# Mutating an antibody Fv against a Thermotogae cupin

The target was a cupin type-2 domain-containing protein from Thermotogae, or possibly one domain of it.

Target sequence: MIISKPEKVEPIIIDDGKIEKRILIGSKDGAKNFVMRLFKLKPGANTPYHTHDWEHEIFVLKGKIQVVSKDNKTDVTAGTFIFVKPNEEHQFVNVGNEDAEFICVIPYIEGNE

Starting heavy and light variable domains: VH: QVQLQQSGAELVKPGASVKLSCKASGYSFTKGTMYWVKQRPGQGLEWIGEIYLSNSKTNFNEKFKSKATLTVDKSSSTAYMQLSSLTSEDSAVYYCTRRYRRIYWGQGTLVTVSA VL: DIQMTQSPASLSVSVGETVTITCRASENIANEIAWYQQKQGKSPQLLVYAASTLKDGVPSRFSGSGSGTQYSLKINSLQSEDFGSYYCQHFYVTPLTFGGGTKLEIK

The predicted pose of the binder on its target:
């Protein structure tokens, strides 16, 4: 059993510190079905606009996130859950003036966490 | 256990086309991504492109976009790559690779383009 | 496109030595990198993924490390079966490019 806090997990630093990604639970822990990641985005930071053949299950913890898809942009705040289906184009943008945070769960995938 | 079985070696003339196959066995064929890799003799690996098995959407390395065509046949659990307008630069081993949770490689198909 | 610069291109070493192979990505790839071993005439075999996760069944003398744009594969106490070619590949955004490879030969 692992009980811990995000501060104990070394962040993967992306885009010169504008994005922090923490693998809270993943292959390093012996997890073989799901990977739980925590993202922290500085104001104006964005994830890549892309698609892939697996889903995201997302829960917004803090701040204001714009969810960008092929034909839509939707602003959401803390307490919102988001399901990104396999093959859906997506991007998340911090459109607020403070740090934004969300939990993202994906399947176990060799090559991506 | 997923296994990828590729078609046999090809000897073809310049200017012709060739269609390589990659048959999957194991779990559902309709999930994940199949991608293709080129390796010239004594050379490294080049990513050609990918096809999503659920909807046949493709992404290509720009270098190969006009050279390669990727398709799937769900009923036979087989992915295909057609290489067109063959030249000696296309002589290589071609691998299919599937990624769904794990990464699986086929055994490779040797293509030799000879006048 | 993201380029992967792998070094060295070749290395001549003896059994029992420790080897480090490096890959530099032209952009941050967020630890989404894998390492492969390829024996002559065979398909590549996955060793390490997610920068540092050892695939089940791979000997513990192999390890991966790095972050951002700089990544390494280390082989401690090299064995005779470890000779062959090694490649990195990123999985961050398409095209999913490979490093140029490292040929590891017996001295």
């Amino acid at each position: 059993m692992i009980i811990s806090k995000p501060e104990k997990v070394e962040p993967i630093i992306i885009d010169d510190g504008k994005i922090e990604k923490r693998i809270l639970i993943g292959s390093k822990d012996g997890a073989k079905n799901f990977v739980m990641r925590l993202f922290k985005l500085k104001p104006g930071a964005n994830t890549p606009y892309h698609t892939h053949d697996w889903e995201h299950e997302i829960f917004v913890l803090k701040g204001k996130i714009q969810v960008v898809s092929k034909d839509n942009k939707t602003d959401v705040t803390a307490g919102t859950f988001i399901f990104v289906k396999p093959n859906e184009e997506h991007q998340f943008v911090n459109v607020g003036n403070e740090d934004a945070e969300f939990i993202c769960v994906i399947p176990y995938i060799e090559g991506n966490e | 256990q997923v296994q990828l079985q590729q078609s046999g070696a090809e000897l073809v003339k310049p200017g012709a086309s060739v269609k390589l196959s990659c048959k999957a066995s194991g779990y559902s064929f309709t999930k994940g991504t199949m991608y293709w890799v080129k390796q010239r003799p004594g050379q490294g690996l080049e990513w050609i492109g990918e096809i999503y098995l659920s909807n046949s959407k493709t992404n290509f390395n720009e270098k190969f976009k006009s050279k390669a065509t990727l398709t799937v046949d769900k009923s036979s659990s087989t992915a295909y790559m057609q290489l067109s307008s063959l030249t000696s630069e296309d002589s290589a081993v071609y691998y299919c690779t599937r990624r769904y949770r794990r990464i699986y490689w086929g055994q490779g198909t040797l293509v030799t383009v000879s006048a | 496109d993201i380029q992967m610069t792998q070094s060295p291109a070749s290395l001549s070493v003896s059994v029992g030595e420790t080897v480090t192979i490096t890959c530099r990505a032209s952009e941050n790839i967020a630890n989404e990198i894998a390492w492969y071993q390829q024996k002559q005439g065979k398909s590549p075999q996955l060793l390490v993924y997610a920068a540092s996760t050892l695939k089940d069944g791979v000997p513990s003398r192999f390890s991966g490390s790095g972050s951002g744009t700089q990544y390494s594969l280390k082989i401690n106490s090299l064995q005779s079966e470890d000779f062959g070619s090694y490649y990195c590949q990123h999985f961050y955004v398409t095209p999913l490019t490979f490093g140029g490879g490292t040929k590891l030969e017996i001295k």

The site took in the target's acidic C-terminal tail (Pro107 to Glu113), the loop from Thr51 to Glu55, Asn87, and an N-terminal region including Ile12 to Ile14, Lys21, Ser27 and Lys32. Antibody residues are labelled heavy or light and numbered sequentially along each chain. All structures and effects on binding were computed, not measured.

## 1. Heavy Arg101 to Trp

In CDR-H3, heavy Arg101 shared a backbone-to-backbone hydrogen bond with target Glu110. Tryptophan was predicted to impair binding. It kept that bond, lay against target Tyr108 and bonded to the Lys32 backbone, but heavy Arg99 and light Phe91 lost their hydrogen bonds to target Asn112. The bulky ring may have shifted the tail. The starting sequence remained the working design.

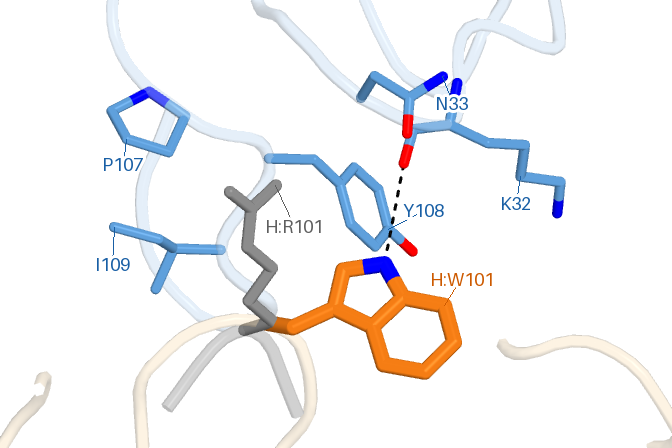
Heavy Arg101 (gray) to Trp (orange), with target Lys32, Pro107, Tyr108 and Ile109 (blue). The close-ups each come from a single predicted structure, whose polar contacts are dashed; the text follows the consensus of the predictions, so the two can differ.

## 2. Heavy Thr33 to Val

Heavy Thr33 in CDR-H1 only grazed target Asp53. The mutation to valine was predicted to be severely damaging and was dropped. Valine made the same marginal contact, while heavy Tyr52 came away from target Thr51. The threonine hydroxyl may have supported the antibody loop, but the contacts did not explain so large an effect.

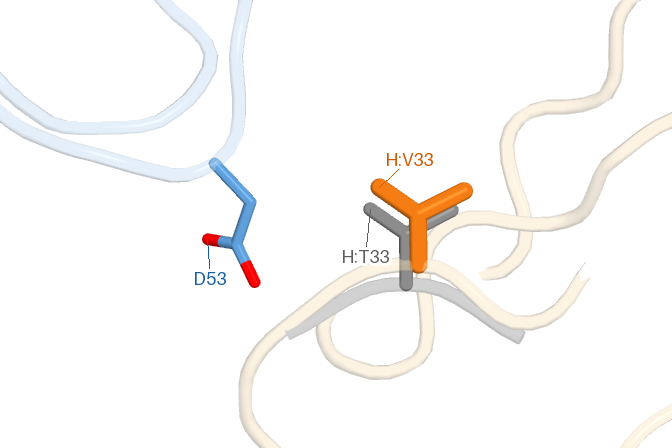
Heavy Thr33 to Val, beside target Asp53.

## 3. Heavy Tyr52 to His

Heavy Tyr52 in CDR-H2 rested against target Thr51, His52 and Asn87 and hydrogen-bonded to the Thr51 backbone. Histidine was expected to hurt, so tyrosine stayed. The smaller ring kept those neighbours, added target Asp53 and moved its hydrogen bond to Asn87. It probably lacked the reach of tyrosine's hydroxyl.

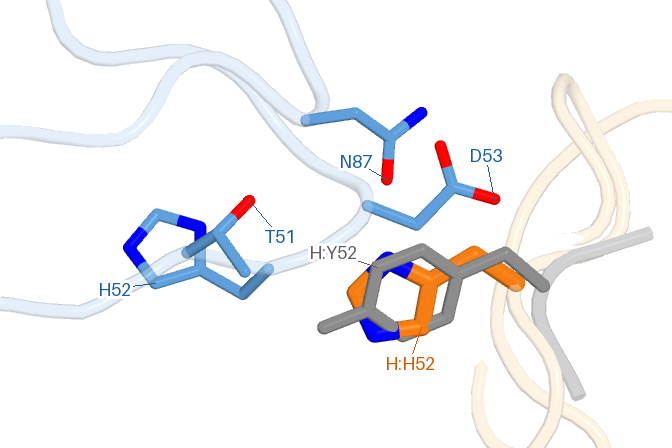
Heavy Tyr52 to His, with target Thr51, His52, Asp53 and Asn87.

## 4. Light Ala50 to Asn

Light Ala50 in CDR-L2 touched target Glu113. Asparagine was predicted to boost binding and entered the working design. It hydrogen-bonded to target Ser27 and Glu113 and to the backbone of Gly111 and Asn112. An amide both donates and accepts hydrogen bonds, which likely suited the tail's exposed backbone.

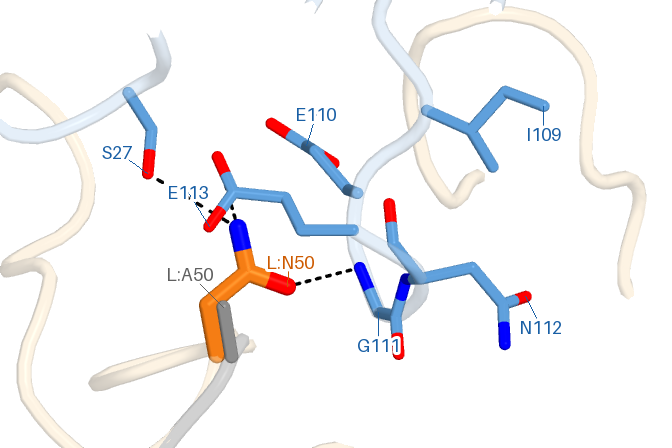
Light Ala50 to Asn, with target Ser27 and Ile109 through Glu113.

## 5. Light Ala51 to Leu

Next along the loop, light Ala51 had no lasting contact with the target. Leucine was predicted to stabilize the complex and was carried forward. It made no lasting contact either, but light Asn50 exchanged its hydrogen bond to target Glu113 for one to the Ile109 backbone. The benefit may have been indirect, through the positioning of CDR-L2.

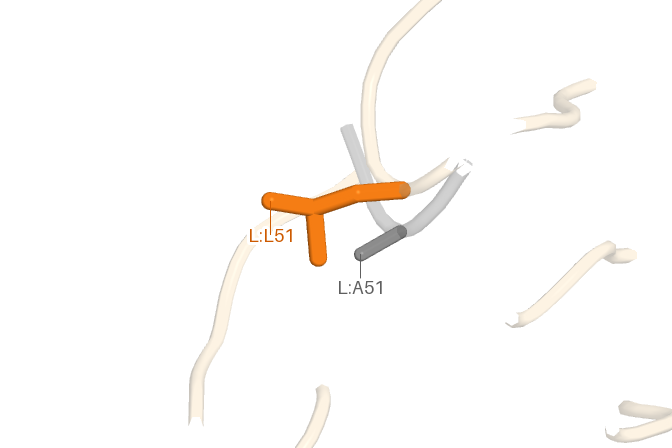
Light Ala51 to Leu, with no target residue near enough to show.

## 6. Light Asn50 to Asp

Light Asn50 now bonded to the backbone of target Ile109, Gly111 and Asn112 and leaned on Gly111 and Glu113. Aspartate was predicted to diminish binding sharply and was discarded. It bonded to target Ser27 but lost the Ile109 bond and brought a negative charge close to Glu113. Heavy Arg99 and light Glu32 also lost their bonds to target Asn112, suggesting that repulsion had unsettled the tail.

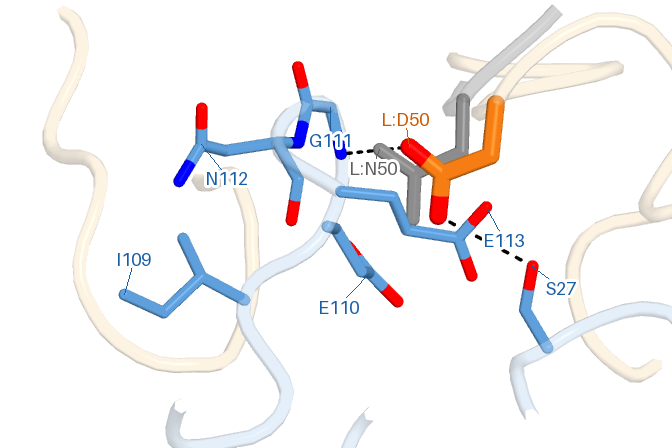
Light Asn50 to Asp, near target Ser27 and Ile109 through Glu113.

## 7. Heavy Ile103 to Arg

Heavy Ile103 in CDR-H3 pressed against target Glu110 and hydrogen-bonded to it through its own backbone. This design was predicted to destabilize the complex greatly and was set aside. Arginine added a bond to the Glu110 backbone but lost the packing and formed no salt bridge, while light Glu32 and Asn50 lost some tail contacts. A compact, nonpolar side chain apparently fitted better than a long, charged one.

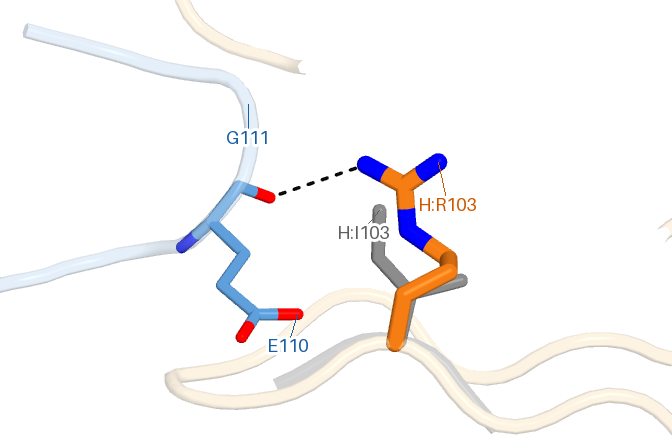
Heavy Ile103 to Arg, with target Glu110 and Gly111.

## 8. Light Asn50 to Ala

Light Asn50, bonded along the backbone of the target's tail, was returned to alanine with light Leu51 still present. The reversal was predicted to impair binding, and asparagine was retained. Alanine merely touched target Glu113, supporting the idea that the amide's hydrogen bonds mattered.

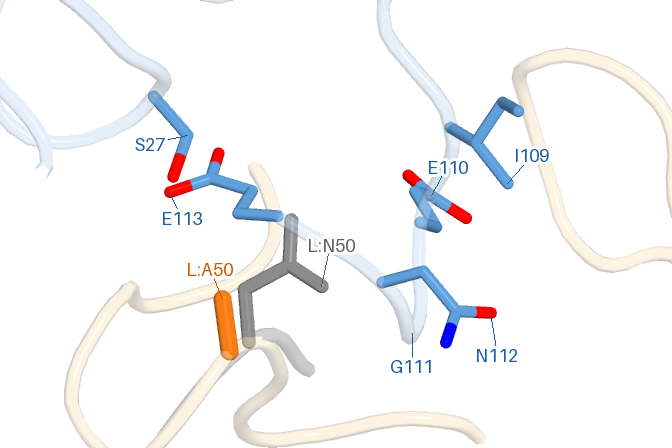
Light Asn50 to Ala, with target Ser27 and Ile109 through Glu113.

## 9. Light Lys55 to Tyr

Light Lys55 in CDR-L2 lay against target Glu110 and formed a salt bridge with it. Tyrosine was predicted to be damaging and was not adopted. The ring still touched Glu110, so the missing charge pair was the likely cost.

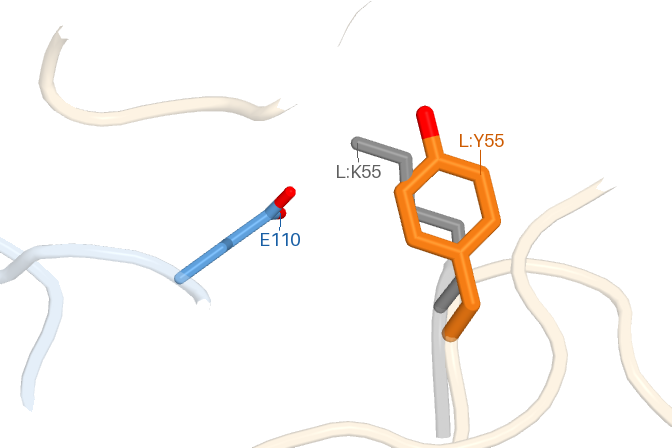
Light Lys55 to Tyr, beside target Glu110.

## 10. Light Phe91 to Met

In CDR-L3, light Phe91 covered target Gly111, and its backbone hydrogen-bonded to Asn112. Methionine was expected to hurt, leaving the working design unchanged. Those contacts survived and offered no clear explanation. Perhaps a flat, rigid ring sat better against glycine than a flexible chain did.

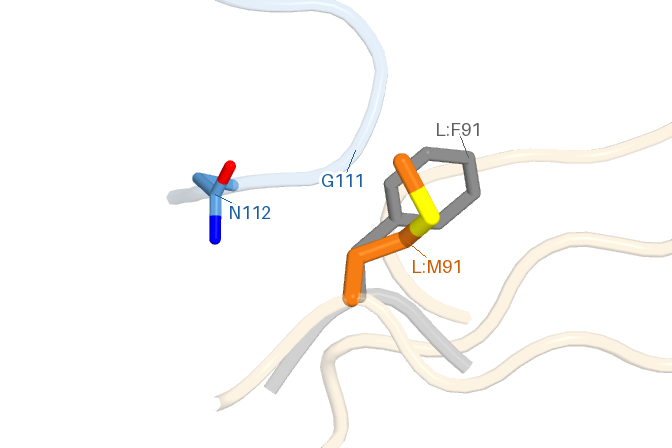
Light Phe91 to Met, with target Gly111 and Asn112.

## 11. Light Ala30 to Asn

Light Ala30 in CDR-L1 met target Ile14. The asparagine design was predicted to diminish binding and went no further. Its side chain reached target Ile12 as well as Ile14 but gained no hydrogen bond. Placing a polar amide against these hydrophobic residues probably cost more than the added contact returned.

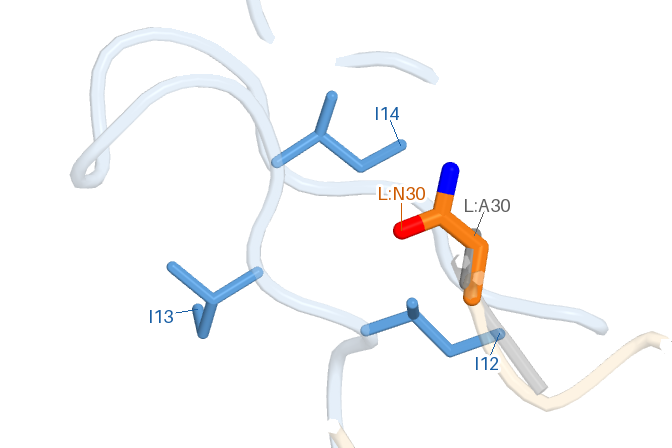
Light Ala30 to Asn, with target Ile12, Ile13 and Ile14.

## 12. Heavy Arg99 to Tyr

Heavy Arg99 in CDR-H3 hydrogen-bonded to target Asn112. The mutation was predicted to destabilize the complex, so arginine stayed. Tyrosine preserved the bond and settled against target Trp54 and Ile109, while light Glu32 lost its bond to the target's Glu113 backbone. Removing a positive charge near the acidic tail may have outweighed the new packing.

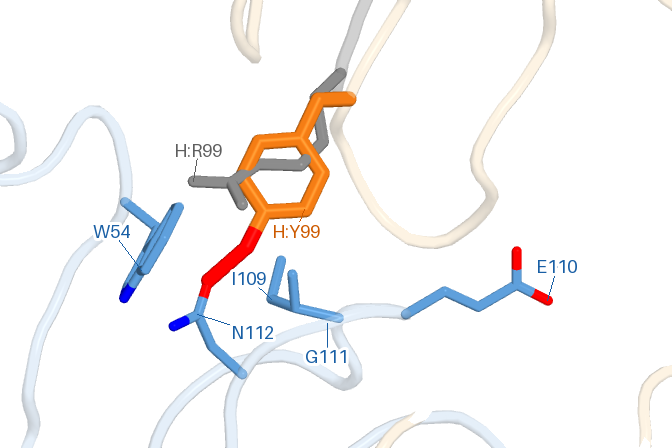
Heavy Arg99 to Tyr, with target Trp54 and Ile109 through Asn112.

## 13. Light Asn50 to Lys

Lysine replaced light Asn50, the backbone partner of target Ile109, Gly111 and Asn112. It was predicted to impair binding severely and was rejected. It formed a salt bridge with target Glu113 and bonded to Ser27, but lost the Gly111 and Asn112 backbone bonds, and light Thr53 lost its own bond to target Ser27. Despite its complementary charge, lysine seemed too long for the position.

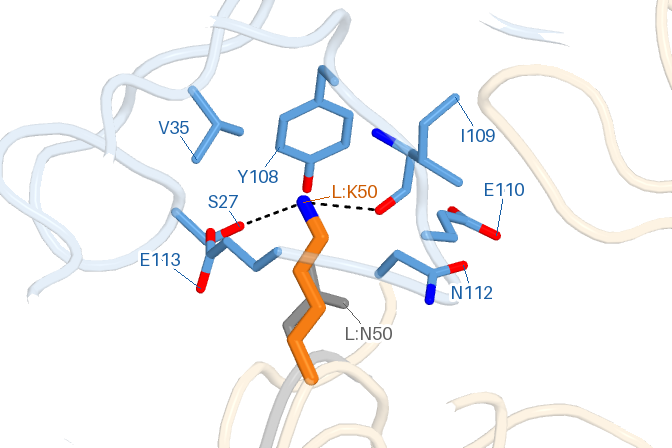
Light Asn50 to Lys, with target Ser27, Ile109, Glu110, Asn112 and Glu113.

## 14. Heavy Arg102 to Lys

Heavy Arg102 in CDR-H3 rested on target Glu110. Lysine was predicted to be tolerated, with essentially no change in binding. It made the same contact, suggesting that either long, basic side chain could serve. The working design kept arginine.

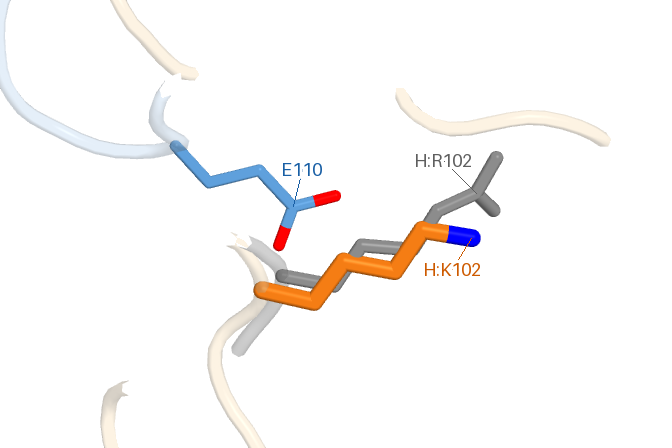
Heavy Arg102 to Lys, beside target Glu110.

## 15. Light Tyr49 to Ala

Light Tyr49, a framework residue bordering CDR-L2, lay against target Tyr108 and Glu110 and hydrogen-bonded to Tyr108. Alanine was predicted to improve binding and joined the working design. It kept only the Glu110 contact, but heavy Arg102 now reached target Tyr108, heavy Arg99 met target Ile109, and heavy Tyr52 regained target Asn87. Removing the ring may have let the tail settle against CDR-H3.

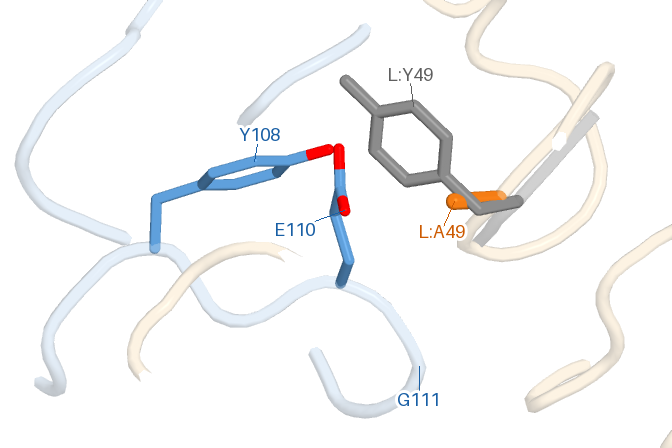
Light Tyr49 to Ala, with target Tyr108, Glu110 and Gly111.

## The final design

The best design carried three adjacent light-chain mutations: Tyr49 to Ala, Ala50 to Asn and Ala51 to Leu. Together they were predicted to improve binding greatly over the start, and the interface was modelled with confidence.

Final sequences: VH: QVQLQQSGAELVKPGASVKLSCKASGYSFTKGTMYWVKQRPGQGLEWIGEIYLSNSKTNFNEKFKSKATLTVDKSSSTAYMQLSSLTSEDSAVYYCTRRYRRIYWGQGTLVTVSA VL: DIQMTQSPASLSVSVGETVTITCRASENIANEIAWYQQKQGKSPQLLVANLSTLKDGVPSRFSGSGSGTQYSLKINSLQSEDFGSYYCQHFYVTPLTFGGGTKLEIK

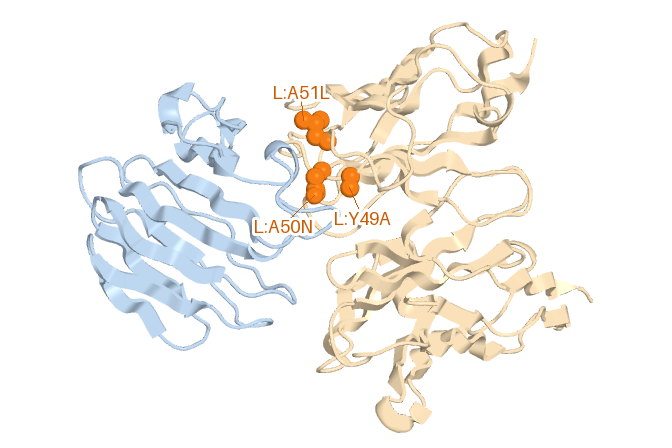
The final complex, with the target pale blue, the antibody pale orange and the mutated side chains as orange spheres.

## What the target wants from a binder

The predictions favored holding the target's tail between CDR-H3 and the light chain. Around target Glu110, they preferred a positive charge at light 55 and nonpolar packing from heavy Ile103, while arginine or lysine served at heavy 102. Heavy Arg99 and aromatic light Phe91 engaged target Asn112 and Gly111. At light 50, a neutral amide bonded to the tail's backbone did best, flanked by a small residue at light 49 and leucine at light 51.

Away from the tail, the predictions favored heavy Thr33 and Tyr52 by the target's Thr51 loop, and small, nonpolar light Ala30 against target Ile14. They most strongly disfavored aspartate or lysine at light 50, arginine at heavy 103 and valine at heavy 33. Tyrosine at heavy 99 and tryptophan at heavy 101 were also expected to hurt: extra contact did not pay when existing hydrogen bonds to the tail were lost along with it.